# Reading an antibody interface on a Veillonella Panacea domain protein

The target, a Panacea domain-containing protein from Veillonella (possibly a single domain of it): MVKALEVAKYIVQEALHRESPVSNLKLQKLLYFVQGVSLALNNVPAFEDKIVAWKYGPVVEDVYYAYSMYGANDIIIPFEVDLDLAEELKDVVKLVLDELLEFSAIELVKETHVVGSPWSEVSLNDIISTDSIKKYFLEHYING

The starting binder, an antibody Fv: VH: QVQLQESGPGLVKPSQTLSLTCTVSAYSIRAGRGWNWIRQHPGKGLEWIGYIGLFSNTNYNPSLKSRVTISRDTSKNQFSLKLSSVTAADTAVYYCARVGLQYILDSWGQGTTLTVSS VL: DIQMTQSPSSLSASVGDRVTITCRASQNIGNYLAWYQQKPGKVPKPLIYSASNLQSGVPSRFSGSGSGTDFTLTISSLQPEDVATYFCHQQSGNTATFGAGTKLELK

This is the structural model for those sequences.
């Protein structure tokens, strides 16, 4: 089980390799989708951190604060680091980026706000449970 | 503003496979959450056929499921319908449509008429 | 699968009348219901999403209500341009269903 910050670093590096850097807001939405896809496809969480319902959708708070110096700007790192992540987890991240990197941050926020979504079913600042996320992803994204 | 356009043969013989393509312009098919096929029989209501969504997840009308395949080709910005073993009962106007963020079909193609006839 | 029963199948009304069209779902669909308007020879267009929310650009005389299994579309004061067929549509799970439609005509 890894920390969400390690997954976030991998997302940022992969987005930069694809010439499509992400803002903190977009990073948070992509982390949410990584967690949901991992739960639905692989029956394991991608990271141990809790996801919390903020005004602009699901957030991993430690990751949000780790990148807060960028404000609303795209995250640009000066050099890559080696990340010791399992190949299965890297495959989940790549799948999520293949499907969602072309979405804007605002479009992803709207996707997380859809009526019946895990975010929509809790109060602001509540934890969004992994069970709720897994169930929603199995119903709407992973199984046909 | 997103635009959808259906294309296909217009006429198909019984027992053959209908193949329709929807070309999406002014919007990336990768950025949409769901791409639908709907048909309307002459003088009748709308029938949802199915969709392809995020992560290539497909969902089909149970009454048609055994005959339907929906796919997408992101490199051509297109998605397609195949309907096998057609009969005269499959004669209809076929629409493609995008489902938006509130589960509403917010953009529709103009429709293409398919006639199944010997 | 979920059946949608829409009534009436057709309706005649005069300009200025209040018009009510209903849909009943065979099981609880929460508020995952939309309403569409199809004018003769045209493609359908959205009116209402999530049972009660008016789509942008739709006149305020249109409204939707209901949740669970019973849903209503209301036109508070019928206008001549409202002649159309109206459809409800549900998508509360992995599949979707349209109601059979209500053809609205002027008297």
């Amino acid at each position: 089980m890894v920390k969400a910050l390690e997954v976030a670093k991998y997302i940022v590096q992969e987005a930069l390799h694809r010439e499509s850097p992400v803002s903190n807001l977009k990073l948070q939405k992509l982390l949410y989708f990584v967690q949901g896809v991992s739960l639905a496809l692989n029956n394991v969480p991608a990271f141990e951190d809790k996801i919390v319902a903020w005004k602009y959708g699901p957030v991993v708070e430690d990751v949000y604060y780790a990148y807060s110096m960028y404000g609303a700007n795209d995250i640009i790192i000066p050099f890559e680091v080696d990340l010791d992540l399992a190949e299965e987890l890297k495959d989940v991240v790549k799948l999520v980026l293949d499907e969602l990197l072309e979405f804007s941050a605002i479009e992803l926020v709207k996707e997380t706000h859809v009526v019946g979504s895990p975010w929509s079913e809790v109060s602001l600042n509540d934890i969004i449970s992994t069970d709720s996320i897994k169930k929603y992803f199995l119903e709407h994204y992973i199984n046909g | 503003q997103v635009q959808l356009q259906e294309s296909g043969p217009g006429l198909v013989k019984p027992s053959q496979t209908l193949s329709l393509t929807c070309t999406v312009s002014a919007y990336s098919i990768r950025a949409g959450r769901g791409w639908n096929w709907i048909r309307q029989h002459p003088g009748k209501g709308l029938e949802w056929i199915g969709y392809i969504g995020l992560f290539s997840n497909t969902n089909y009308n149970p009454s048609l499921k055994s005959r339907v395949t929906i796919s997408r080709d992101t490199s051509k910005n297109q998605f397609s319908l195949k309907l096998s073993s057609v009969t005269a009962a499959d004669t209809a106007v076929y629409y493609c449509a995008r489902v938006g963020l509130q589960y509403i079909l917010d953009s529709w193609g103009q429709g293409t008429t398919l006639t199944v006839s010997s | 699968d979920i059946q949608m029963t829409q009534s009436p199948s057709s309706l005649s009304a005069s300009v200025g009348d209040r018009v009510t069209i209903t849909c009943r779902a065979s099981q609880n669909i929460g508020n995952y219901l939309a309403w569409y308007q199809q004018k003769p020879g045209k493609v359908p267009k959205p009116l209402i999403y999530s049972a009660s929310n008016l789509q942008s650009g739709v006149p305020s005389r249109f409204s939707g209500s209901g949740s669970g299994t019973d849903f209503t579309l209301t036109i508070s004061s019928l206008q001549p341009e409202d002649v159309a067929t109206y459809f409800c549509h549900q998508q509360s799970g992995n599949t979707a269903t349209f109601g059979a439609g209500t053809k609205l005509e002027l008297k």

In the starting complex, heavy Phe55 in CDR-H2 sits in a largely hydrophobic patch formed mostly by target helices, with heavy Leu54 beside it. Heavy Arg33 and heavy Arg72 form salt bridges with target Glu111 and Glu99, respectively, while heavy Tyr103 and light Tyr32 meet a target loop at Val114 and Val115. Numbering runs sequentially along each chain.

All structures and binding effects here are computed predictions, not experimental results. Each mutant is built on and compared with the reference, the best design so far.

## CDR-H1 and CDR-H3

What does methionine in place of heavy Ala31 do?

Prediction: Binding is expected to weaken. This CDR-H1 alanine only grazes target Phe103. Methionine is also nonpolar but much longer, so it may not fit, although the mutant's pose is too uncertain to confirm that.

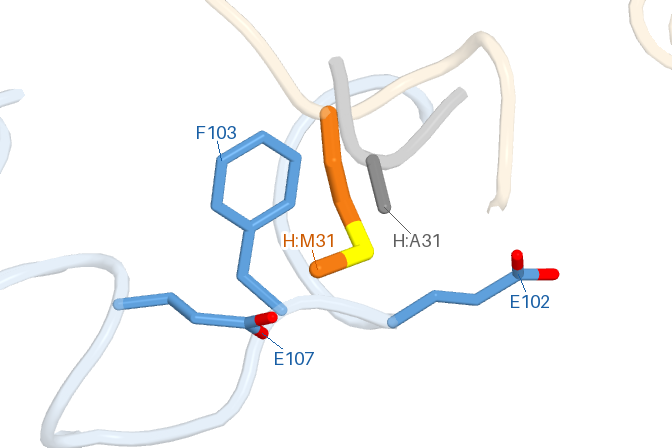
Methionine (orange) in place of heavy Ala31 (gray), with target Glu102, Phe103 and Glu107 in blue. These views use one predicted model apiece and draw its polar contacts as dashes; some don't hold up in repeat predictions, and the text doesn't count them.

How does phenylalanine in place of heavy Tyr103 fare?

Prediction: The predicted effect is strongly negative. In the reference, this CDR-H3 tyrosine rests against target Val114, whereas the mutant cannot be placed reliably. Only the hydroxyl is removed, which suggests that it matters, though the starting contacts do not show why.

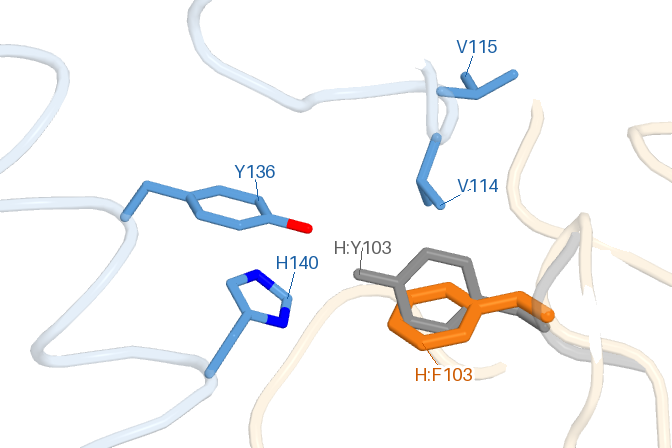
Phenylalanine in place of heavy Tyr103, overlaid on the reference pose, with target Val114, Val115, Tyr136 and His140.

What about lysine in place of heavy Tyr103?

Prediction: Predicted binding is weaker. Lysine offers target Val114 a flexible, charged chain instead of a flat ring, and no dependable pose emerges. It costs less than phenylalanine, perhaps because a polar tip is useful here.

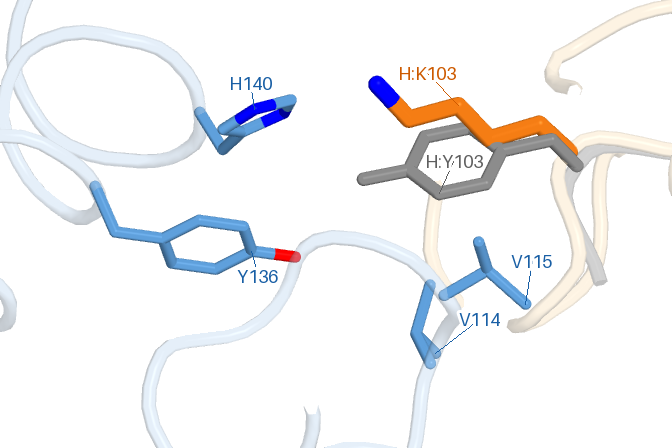
Lysine in place of heavy Tyr103, overlaid on the reference pose, with target Val114, Val115, Tyr136 and His140.

What happens with serine in place of heavy Ala31?

Prediction: The substitution is predicted to be highly deleterious. It adds a hydroxyl where alanine brushes target Phe103, and the binding geometry becomes uncertain. Together with methionine, this suggests a preference for a small, nonpolar residue, but so light a contact does not explain so large a loss.

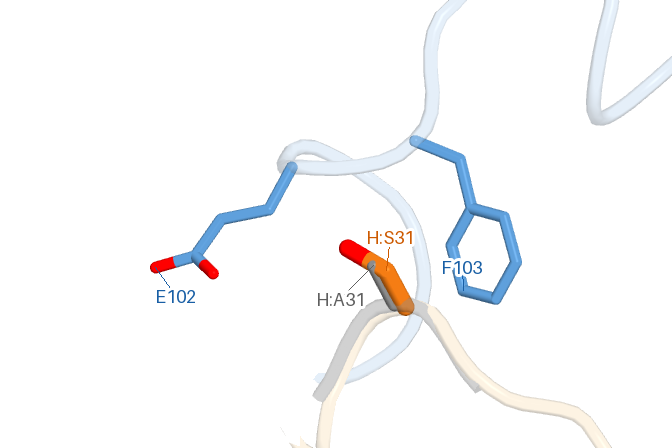
Serine in place of heavy Ala31, overlaid on the reference pose, with target Glu102 and Phe103.

## CDR-H2 and the light chain

What comes of combining serine in place of heavy Tyr27, alanine in place of heavy Leu54 and proline in place of heavy Ser56?

Prediction: Predicted binding is much weaker. Of the original residues, only heavy Leu54 holds steady contacts, against target Leu100, Phe103 and Tyr141. The mutant's contacts are unresolved. Alanine would remove much of that packing and proline could distort CDR-H2, but no single substitution can be blamed.

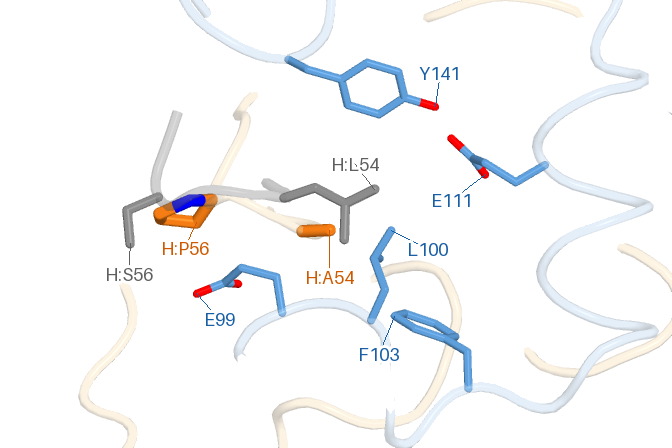
Alanine in place of heavy Leu54 and proline in place of heavy Ser56, with target Glu99, Leu100, Phe103, Glu111 and Tyr141.

What does glutamate in place of light Gly93 do?

Prediction: It is predicted to weaken binding sharply. This CDR-L3 glycine just reaches target His140, and the mutant has no trustworthy pose. The loop may need glycine's backbone freedom or small size, since the contact alone explains little.

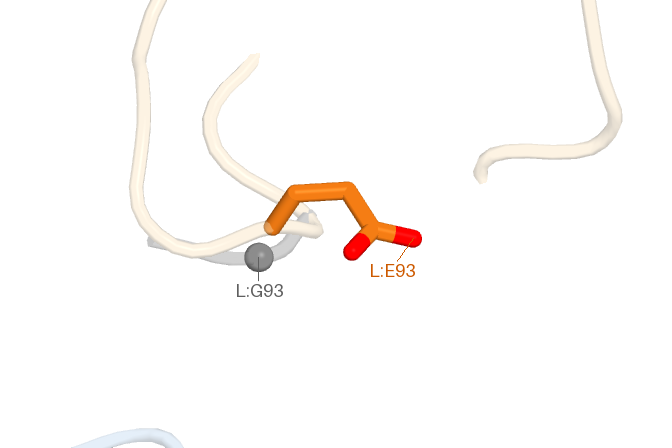
Glutamate in place of light Gly93, overlaid on the reference pose, with no target residue near enough to draw.

And aspartate in place of light Asn94?

Prediction: The predicted effect is large and negative. The asparagine lightly touches target Glu139 and His140. Aspartate has nearly the same shape but a negative charge, so repulsion from target Glu139 is plausible, though there is no reliable pose to check.

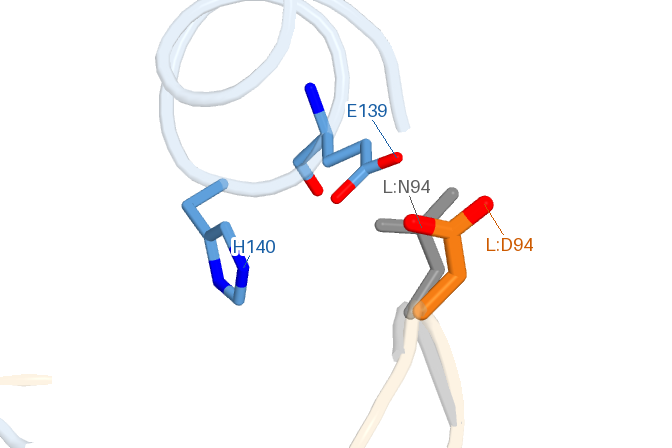
Aspartate in place of light Asn94, overlaid on the reference pose, with target Glu139 and His140.

How does a mutant fare with leucine in place of heavy Phe55, isoleucine in place of heavy Leu101 and tyrosine in place of light Asn31?

Prediction: The combination is predicted to be strongly deleterious. Heavy Phe55 nestles among target Phe33, Val37, Leu95, Val96, Glu99, Leu100, Tyr141 and Ile142, and its backbone hydrogen-bonds to Glu99. Heavy Leu101 only skims target Glu107 and Lys110, as light Asn31 does target Val115. Leucine may underfill the ring's space, but the mutant's placement is uncertain and the substitutions cannot be separated.

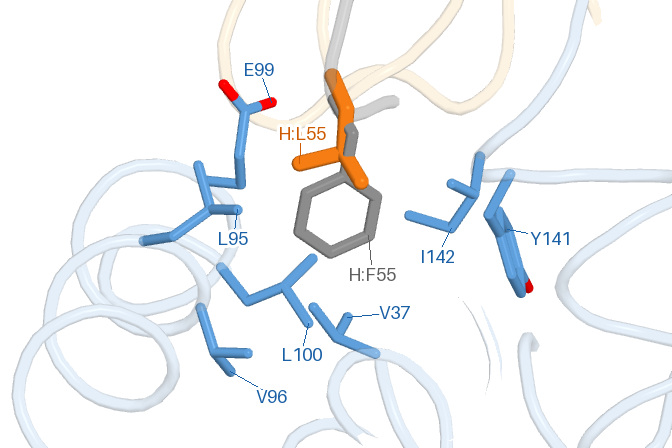
Leucine in place of heavy Phe55, overlaid on the reference pose, with target Val37, Leu95, Val96, Glu99, Leu100, Tyr141 and Ile142.

What about serine in place of heavy Asn59, glutamate in place of light Tyr32 and asparagine in place of light Gly93?

Prediction: Predicted binding is far weaker. Light Tyr32 lies against target Val115 and hydrogen-bonds to its backbone, while heavy Asn59 and light Gly93 make glancing contact with target Gly144 and His140, respectively. No clear pose emerges for the mutant. Glutamate seems a poor partner for valine, but losing the glycine, or the heavy asparagine, could also contribute.

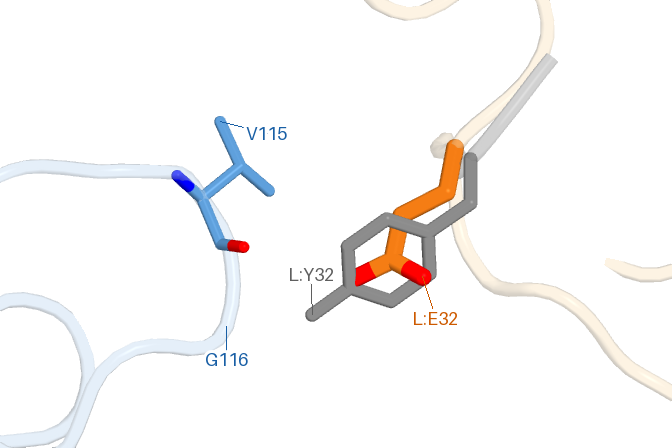
Glutamate in place of light Tyr32, overlaid on the reference pose, with target Val115 and Gly116.

## CDR-H2 and the target's C-terminal region

With the starting design still the reference, what does tyrosine in place of heavy Asn57 do?

Prediction: It is predicted to strengthen binding. Asparagine contacts target Tyr141 and hydrogen-bonds to the backbone of target Gly144. Tyrosine bonds instead to the backbone of target Glu139 and lies along the whole stretch from Glu139 to Asn143. A broad ring with a polar anchor probably covers this segment better. This mutant becomes the reference.

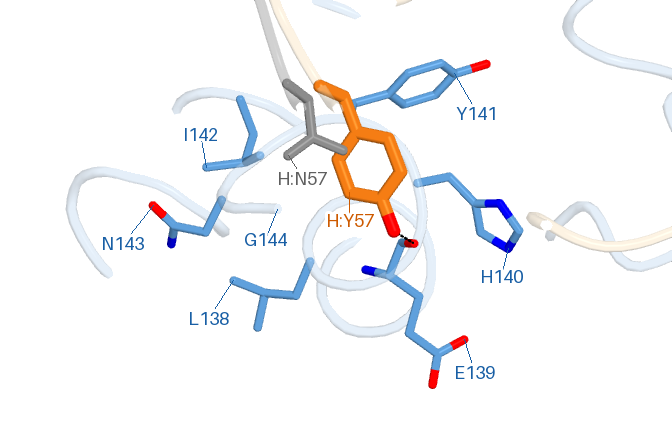
Tyrosine in place of heavy Asn57, with target Leu138 through Gly144.

What happens with leucine in place of heavy Tyr57?

Prediction: The predicted effect is strongly negative. Leucine cannot reproduce the hydrogen bond to target Glu139 or lay a flat face along the neighboring residues, and the pose becomes doubtful. Hydrophobicity alone appears insufficient, so tyrosine stays.

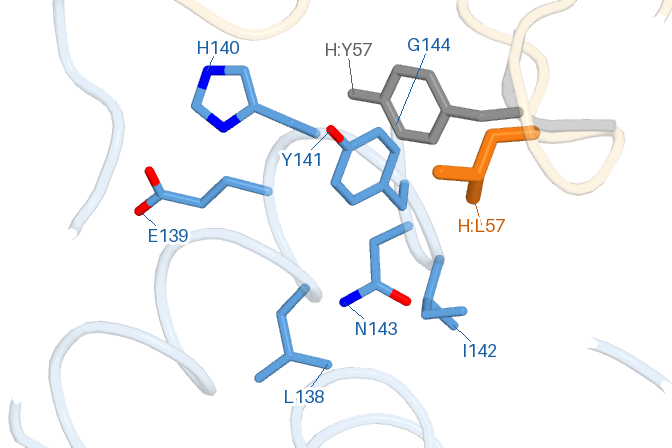
Leucine in place of heavy Tyr57, with target Leu138 through Gly144.

How does glutamate in place of heavy Phe55 fare?

Prediction: Binding is expected to be much weaker. The ring's hydrophobic surroundings include target Val37, Leu95 and Leu100. The mutant cannot be positioned with confidence, but glutamate would presumably bury a charge there, close to acidic target Glu99. This single substitution supports the importance of heavy Phe55, which is retained.

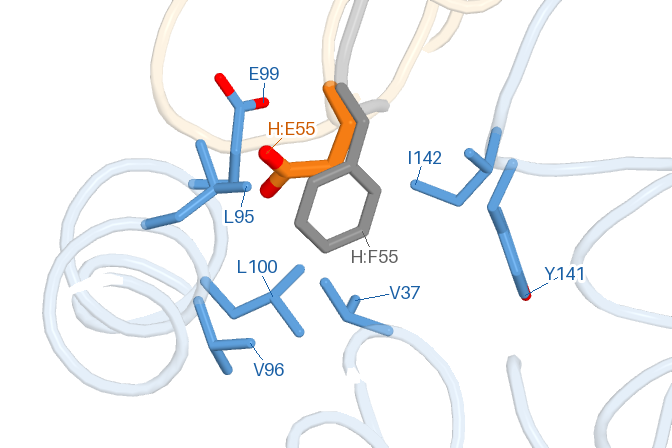
Glutamate in place of heavy Phe55, overlaid on the reference pose, with target Val37, Leu95, Val96, Glu99, Leu100, Tyr141 and Ile142.

## The heavy loops around target Phe103 and Glu111

What does phenylalanine in place of heavy Leu101 do?

Prediction: The substitution is predicted to be highly beneficial. In the current reference, this CDR-H3 leucine leans on target Glu107. Phenylalanine keeps that contact and also reaches target Phe103 and Glu111, probably because its ring can span both an aromatic neighbor and the glutamates' carbon stems. Elsewhere, heavy Arg33 gains packing against target Glu111, and light Tyr32 against target Val114. The mutant becomes the reference.

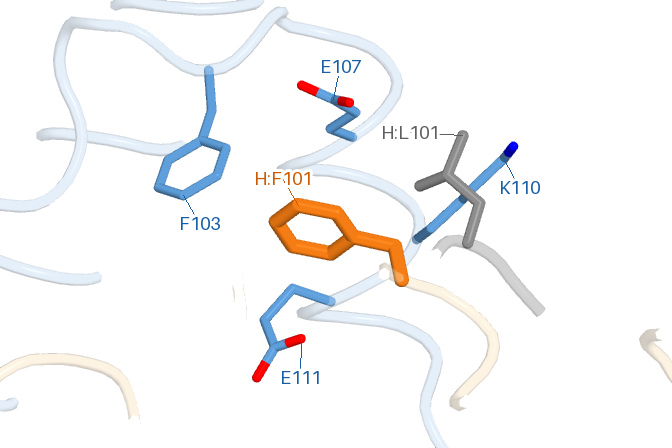
Phenylalanine in place of heavy Leu101, with target Phe103, Glu107, Lys110 and Glu111.

What comes of lysine in place of heavy Arg30, leucine in place of heavy Arg33 and aspartate in place of heavy Gln102?

Prediction: Predicted binding is stronger. Heavy positions 30 and 33 give up their salt bridges to target Glu102 and Glu111, respectively. The new lysine only grazes target Asp98, Glu99 and Phe103, and the leucine brushes target Phe103 and Glu111. Meanwhile, heavy Asp102 turns glutamine's faint contact with target Lys110 into a salt bridge. That pairing may outweigh the losses, but the gain belongs to the set, and all three substitutions are kept.

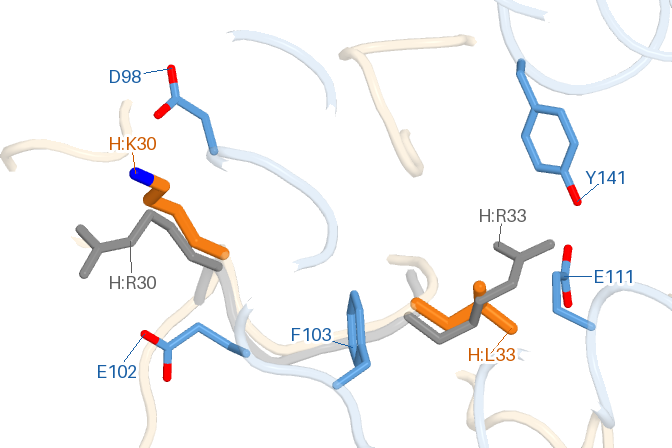
Lysine in place of heavy Arg30 and leucine in place of heavy Arg33, with target Asp98, Glu102, Phe103, Glu111 and Tyr141.

## The whole interface

The best design overall: VH: QVQLQESGPGLVKPSQTLSLTCTVSAYSIKAGLGWNWIRQHPGKGLEWIGYIGLFSYTNYNPSLKSRVTISRDTSKNQFSLKLSSVTAADTAVYYCARVGFDYILDSWGQGTTLTVSS VL: DIQMTQSPSSLSASVGDRVTITCRASQNIGNYLAWYQQKPGKVPKPLIYSASNLQSGVPSRFSGSGSGTDFTLTISSLQPEDVATYFCHQQSGNTATFGAGTKLELK

It carries heavy Lys30, Leu33, Tyr57, Phe101 and Asp102, with the light chain unchanged. Its interface is confidently modelled, and its predicted binding is much stronger than the starting design's.

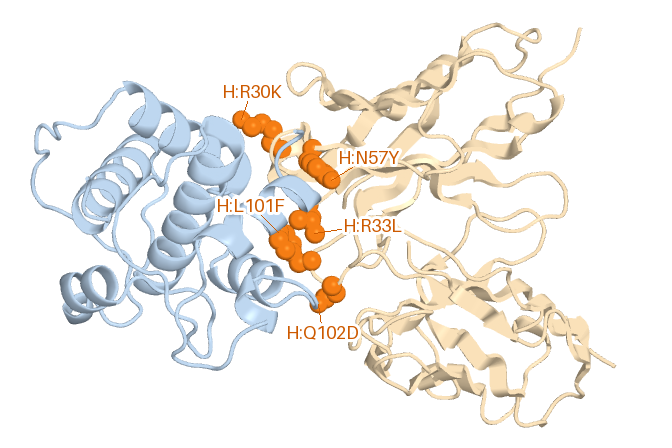
The final complex, with the target pale blue, the binder pale orange and side chains that differ from the start as orange spheres.

The predictions favor an interface built around CDR-H2. Heavy Phe55 fills the hydrophobic patch with Leu54 beside it, and heavy Tyr57 supplies a ring and a hydrogen bond along the target's C-terminal stretch. The backbones of heavy Ser56 and Thr58 bond to target Asn143, and heavy Arg72 pairs with target Glu99.

In CDR-H3, they favor an aromatic ring at heavy 101 and tyrosine at heavy 103, which in the final model both contacts target Val114 and hydrogen-bonds to target Glu111. Aspartate at heavy 102 complements target Lys110, and light Tyr32 covers target Val114 and Val115, though neither position is tested alone.

They disfavor negative charge at heavy 55 or light 93 and 94, leucine at heavy 57, phenylalanine or lysine at heavy 103, and a longer or more polar replacement for heavy Ala31.